# Reading a minibinder interface on a lipoyl-binding domain

Let's begin with the surface that the binder covers. It belongs to a lipoyl-binding domain-containing protein from Actinomycetota, and it is built from β-strands and their neighboring loops. Methionine, tryptophan, leucine and proline side chains lie across it, with charged and polar groups around them.

Here is the target: MTEALIDHGEGLVVPERMIVSPSVGTFRPVDLGEGSHVTRGQTVGMLDGPGTSTPVESPFAGRLVGMLAHPGERIREGQPIAWLRV

And here is our starting minibinder, 92 residues long: QGLVELLKEQLELYKEYPPSLRKRIASVAAYILLIIARYMASGLSFKEAEKQAAEQFRPFVKWLKREIKRLRREKKRWKKKGGKAPADPAAQ

A model of the two together, with the target as the first chain:
Amino acid sequence: MTEALIDHGEGLVVPERMIVSPSVGTFRPVDLGEGSHVTRGQTVGMLDGPGTSTPVESPFAGRLVGMLAHPGERIREGQPIAWLRV
Amino acid sequence: QGLVELLKEQLELYKEYPPSLRKRIASVAAYILLIIARYMASGLSFKEAEKQAAEQFRPFVKWLKREIKRLRREKKRWKKKGGKAPADPAAQ
């Protein structure tokens, strides 16, 4: 369902977007620098667990402002991972 | 306890931590406050806007509540043992 009210407001308030973690794991960033362009669905890092590795995918296209998660950091579901500017 | 009060408590609990970590936490809080301001600009009261933002960022809010509980326990533990606050992960 499209949120018509929100559609006209998202571009008017703030260009920043926060990527949050989908799950628990140890964070392993991909090779992305600040200012890199990120496409929708692009992996910005991995969450490593016992025998598993889960990608953190950006739900937004934009420019990477900065990583909030650090290499080797233990991450929990919902924890902020990165900033984008859309 | 509303989302803004949770953010304020997180910032307070991080005051003993290195500046780089505090800056990270503050930037997240600033972003959430801008989203709340957006909702208020569209006509919602502060309380309505706060609730709407909390729903939009539900996984983050759940993490934030757990993080605050963890920080409270860490603060009690290091005070009791004379230990230090956790190191900034970025300093590694």

Every structure and every effect on binding that I describe comes from a computational prediction, not from a laboratory measurement.

The binder presents mainly its second and third helices. On helix 2, R24 meets the target's L68, H70 and E73, while S27, V28 and Y31 gather around the target's W83. On helix 3, F60 rests against the target's M18 and P80, and W63 lies along the target loop from G78 to P80.

We compare each variant with the parent, meaning the best design so far. Substitutions are always in the binder.

## R66->Y and A90->Q

Together, R66->Y and A90->Q are computed to be neutral. In the parent, R66 on helix 3 hydrogen-bonds to the backbone of the target's E77, whereas tyrosine only grazes the target's R76. The binder's loop residue A90 leans on the target's H70, and glutamine finds no lasting partner. Both original contacts therefore look dispensable. We keep the starting design.

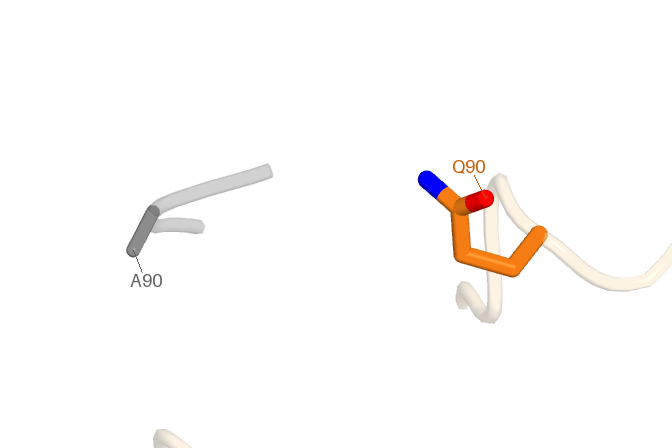
A90->Q, with the old binder laid onto the new pose, the old side chain gray and the new one orange; target residues, blue in these close-ups, are too distant to appear here. These views use one predicted model apiece and draw its polar contacts as dashes; some don't hold up in repeat predictions, and the text doesn't count them.

## V28->L

With V28->L, the design performs about as well as its parent in silico. Valine on helix 2 touches the target's M18, P80 and W83; the longer leucine keeps only P80, and the pose shifts. Among other changes, binder R24 trades packing against the target's L68 for H70, and binder Y31 leaves the target's E16 and R17. Gains and losses may simply cancel, and valine stays.

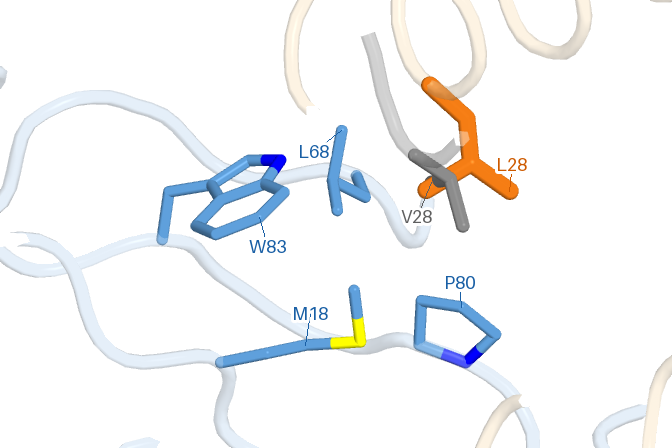
V28->L beside the target's M18, L68, P80 and W83.

## S27->L and W63->Q

The variant carrying S27->L and W63->Q is expected to be a weaker binder. In the parent, S27 hydrogen-bonds to the target's W83, and W63 covers the target's G78, Q79 and P80 while hydrogen-bonding to Q79. The variant cannot be placed reliably, so we have no new contacts to read. Leucine lacks serine's hydroxyl and glutamine lacks tryptophan's broad ring, so either could be responsible. Neither is kept.

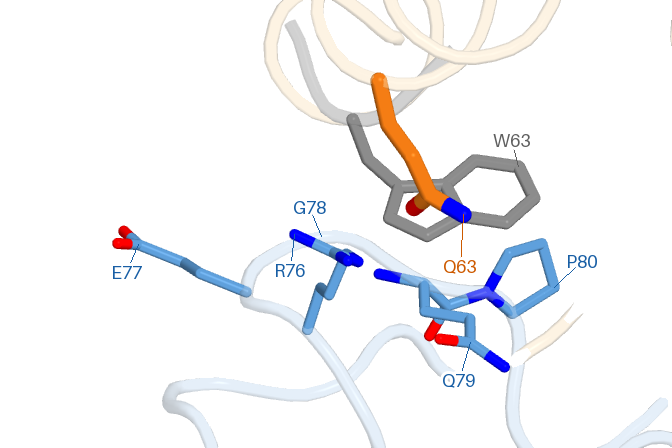
W63->Q with the target loop from R76 to P80.

## W63->E

On its own, W63->E is computed to be strongly unfavorable. The parent's tryptophan lies against the target's G78 to P80, but with glutamate no dependable pose emerges. A flat ring suits a glycine and proline surface, and a short acid probably cannot cover it, especially near the target's acidic E77. This makes tryptophan loss a plausible contributor to the previous result too. We retain W63.

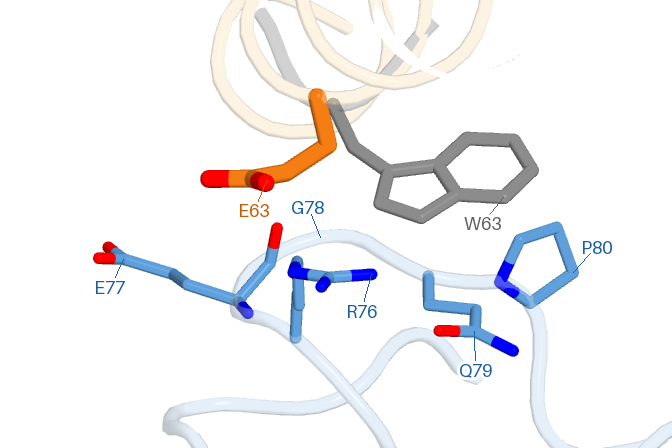
W63->E, laid onto the parent's pose, beside the target's R76 to P80.

## R66->K

R66->K makes little difference to predicted binding. Lysine keeps the positive charge but loses the hydrogen bond to the backbone of the target's E77. The pose shifts: binder V28 moves from the target's M18 and P80 to L68, and binder I35 and R38 pick up the target's V14. Again the E77 bond appears optional, and the parent stands.

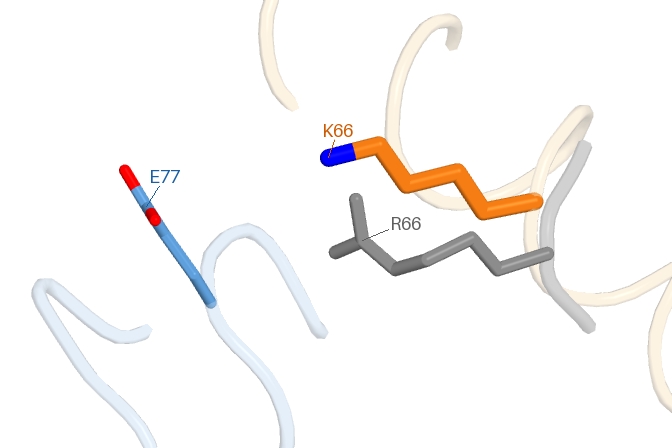
R66->K near the target's E77.

## I25->R

I25->R outperforms the parent in silico by a wide margin. The isoleucine, on helix 2, has no consistent contact with the target, whereas arginine forms a salt bridge with the target's E73. A long, positive side chain can reach a carboxylate to which isoleucine offers nothing, and that is the likeliest source of the gain.

Notice that the pose moves as well. Binder Y31 gains the target's V65 and L68, binder R24 gives up the target's L68 and settles against H70, and binder V28 leaves the target's M18. This rearrangement may share the credit. The variant becomes our parent.

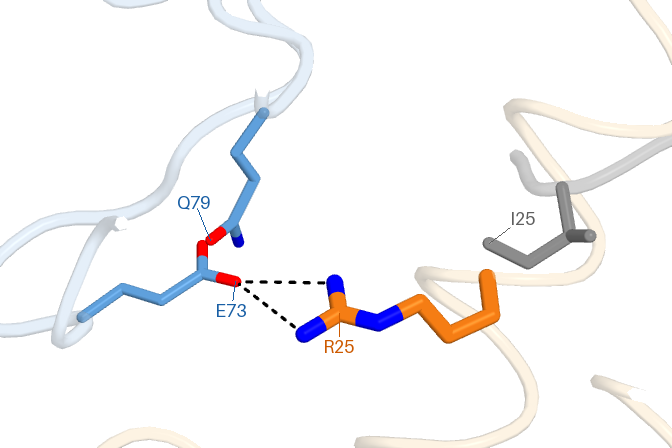
I25->R with the target's E73 and Q79.

## A30->S

The computed effect of A30->S is negligible. Neither alanine nor serine engages the target steadily at this helix 2 position, so the added hydroxyl presumably has nothing to bind. Alanine remains.

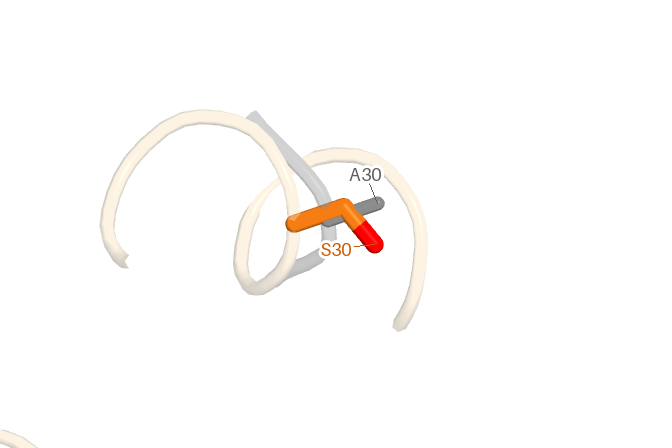
A30->S, with no target residue near enough to draw.

## S27->K and S42->Q

Combining S27->K with S42->Q is computed to be favorable. In the current parent, neither of these helix 2 serines holds a steady target contact. Lysine now lies against the target's L68, probably using the hydrocarbon part of its side chain, and glutamine hydrogen-bonds to the backbone of the target's V13. Longer side chains seem to span gaps that serine cannot, though this comparison does not tell us which matters. Both go into the new parent.

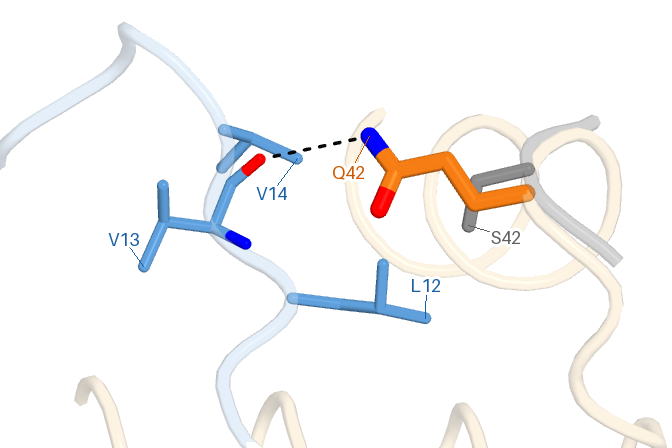
S42->Q alongside the target's L12, V13 and V14.

## P59->I

P59->I is expected to bind about as well as the parent. Proline on helix 3 only brushes the target's V20 and G78. Isoleucine makes fuller contact with V20, and binder K27 gains a hydrogen bond to the backbone of the target's M67. These additions bring no clear benefit, which the contacts alone do not explain. Proline stays.

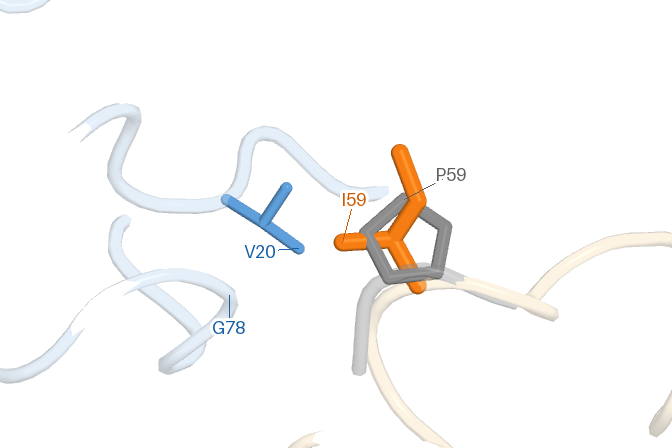
P59->I near the target's V20 and G78.

## F60->Y

In silico, F60->Y comes out level with the parent. Tyrosine sits against the target's M18 and P80 just as phenylalanine does. The shared aromatic ring apparently does the work, and the hydroxyl is merely tolerated. We keep phenylalanine.

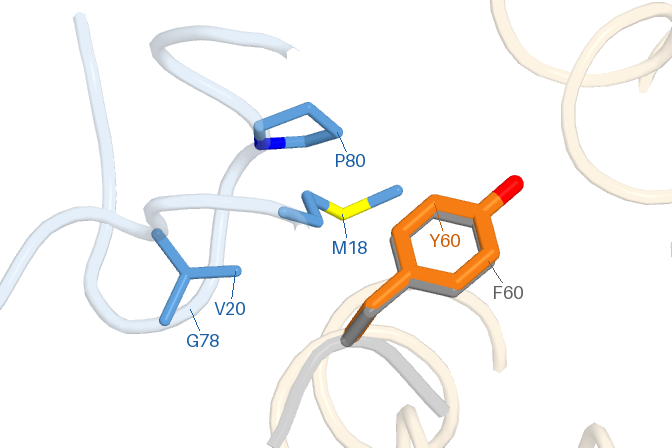
F60->Y among the target's M18, V20, G78 and P80.

## Q42->A

Q42->A is computed to be neutral. Alanine gives up the hydrogen bond to the backbone of the target's V13 and puts nothing in its place. That bond therefore seems to contribute little, which points indirectly to K27 as the more useful half of the earlier pair. The parent still carries Q42.

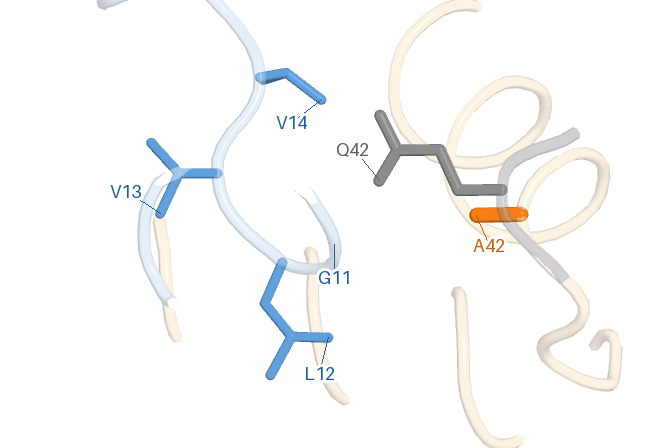
Q42->A beside the target stretch from G11 to V14.

## Y31->E and R38->M

With Y31->E and R38->M, the design underperforms in silico. Tyrosine spans the target's V65, L68 and W83, while glutamate keeps only W83. Methionine preserves arginine's packing against the target's V14 and E16, but loses the salt bridge to E16, along with a possible repulsion from the target's R85. Reduced nonpolar coverage and the missing charge pair could each be costly. Neither substitution goes forward.

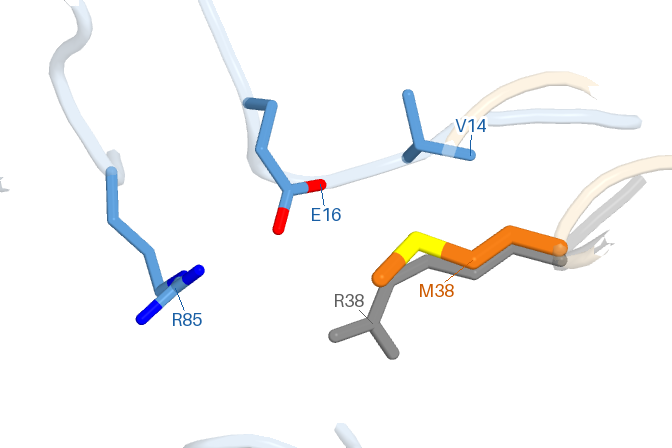
R38->M with the target's V14, E16 and R85.

## L44->M and Q92->V

Predicted binding is essentially unchanged by L44->M and Q92->V. In a binder loop, L44 touches the target's L12, and the binder's terminal Q92 skims the target's R76. Neither replacement holds a contact, although binder Q56 now meets the target's L12, perhaps compensating. We stay with the parent.

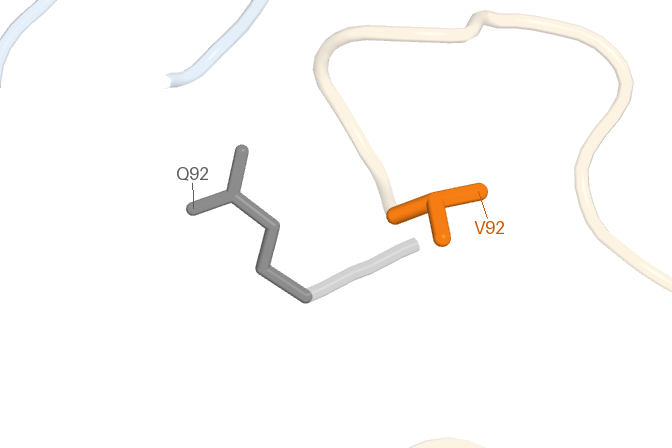
Q92->V, with the old binder laid onto the new pose and no target residue within drawing range.

## P59->Y and F60->W

The pair P59->Y and F60->W roughly matches the parent in silico. Tyrosine, like proline, makes only glancing contact with the target's V20 and G78. Tryptophan, like phenylalanine, rests on the target's M18 and P80. There seems to be room for bigger rings here, but they find no new partners, and we take neither.

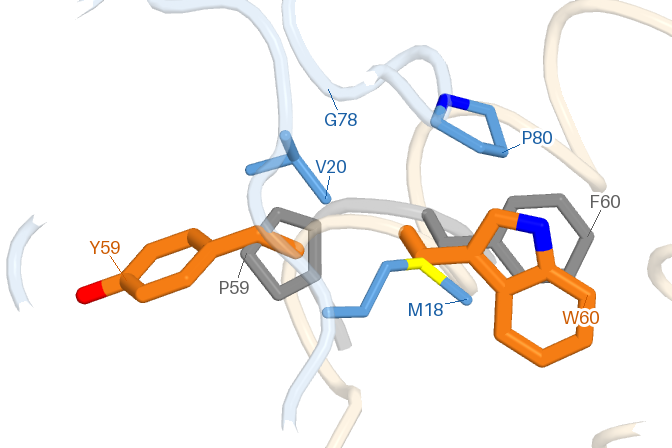
P59->Y and F60->W with the target's M18, V20, G78 and P80.

## Q92->M

Q92->M is expected to be neither a stronger nor a weaker binder. Glutamine's faint contact with the target's R76 disappears, and methionine establishes none of its own. As with valine, the binder's terminal residue seems to matter little, so the parent is unchanged.

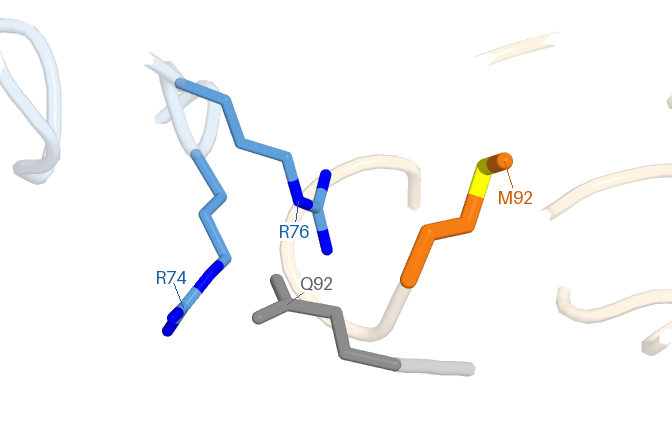
Q92->M near the target's R74 and R76.

## F60->K

F60->K underperforms severely in silico. Phenylalanine covers the target's M18 and P80, whereas the lysine variant has no trustworthy placement at all. Recall that tyrosine and tryptophan are both tolerated here. The natural inference is that this nonpolar patch needs a broad ring and accommodates a flexible, charged side chain poorly. F60 stays.

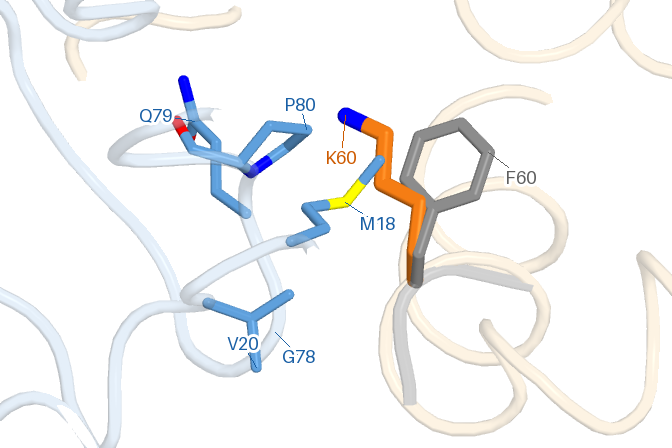
F60->K, laid onto the parent's pose, with the target's M18, V20, G78, Q79 and P80.

## Y31->E and Q52->M

Pairing Y31->E with Q52->M is computed to be unfavorable. Glutamate touches the target's W83 and even hydrogen-bonds to it, but again loses the target's V65 and L68. On helix 3, methionine grazes the target's L12 much as glutamine does. Y31->E is never tested alone, yet it is common to two setbacks, which makes it the likely cause. We keep the parent.

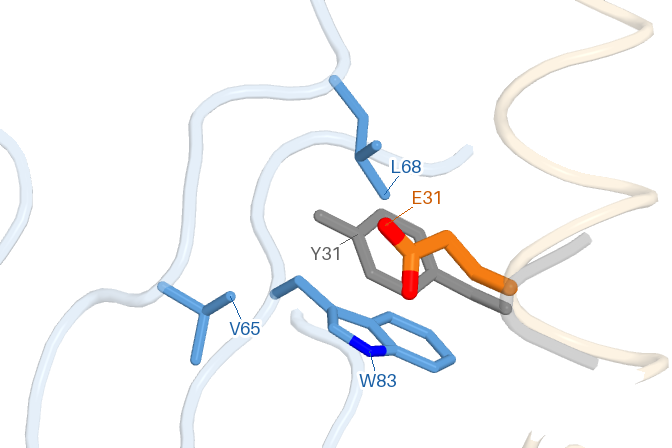
Y31->E facing the target's V65, L68 and W83.

## I35->A

The I35->A variant is expected to be a stronger binder. Isoleucine on helix 2 contacts the target's V14, E16 and W83, and alanine retains only E16. But look at the neighbors: binder I32 now reaches the target's M18, binder L34 meets the target's E16, and binder K27 hydrogen-bonds to the backbone of the target's M67.

Removing a branched side chain may let the helix settle more closely. The M67 bond also appears with P59->I without benefit, so the new packing is the more persuasive explanation. We carry this substitution forward.

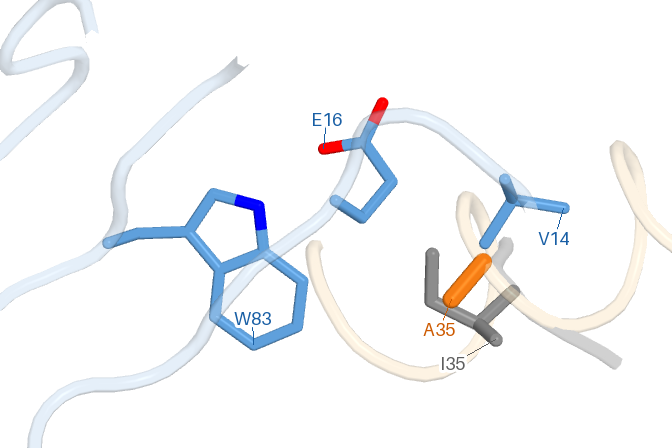
I35->A with the target's V14, E16 and W83.

## The design with I25->R, S27->K, I35->A and S42->Q

The best design of the series carries these four substitutions. It far outperforms the start in silico, and its interface is predicted with confidence.

Here is its sequence: QGLVELLKEQLELYKEYPPSLRKRRAKVAAYILLAIARYMAQGLSFKEAEKQAAEQFRPFVKWLKREIKRLRREKKRWKKKGGKAPADPAAQ

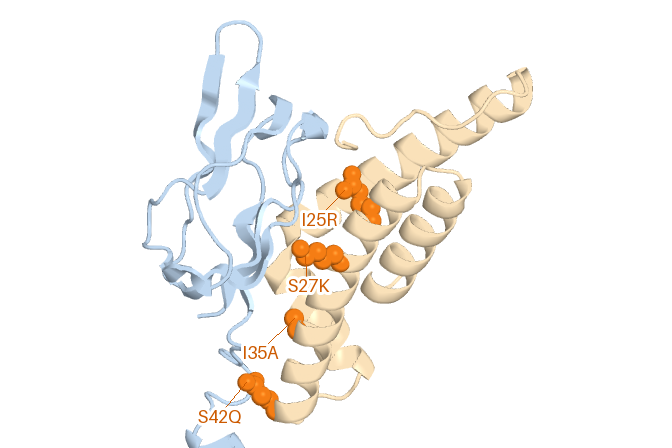
The whole complex, with the target pale blue, the binder pale orange, and the side chains from I25->R, S27->K, I35->A and S42->Q as orange spheres.

## What this target wants from a binder

First, the predictions favor aromatic rings over the target's nonpolar surface. That means a binder tryptophan at 63 along the target's G78 to P80, and phenylalanine, tyrosine or tryptophan at binder position 60 over the target's M18 and P80. It probably also means binder Y31 across the target's V65, L68 and W83.

Along helix 2, they favor arginine at 25, joining binder R24 at the target's E73, and small alanine at 35. Lysine at 27, against the target's L68, is likely helpful too. Binder positions 30, 42, 59, 66 and 92 look permissive for the substitutions tried.

What the predictions warn against is exchanging those interface rings for charged side chains, above all at binder positions 60 and 63. Nor do they reward bulk for its own sake: larger side chains at 28, 59 and 60 bring no clear gain, while at 35 the smaller one is preferred.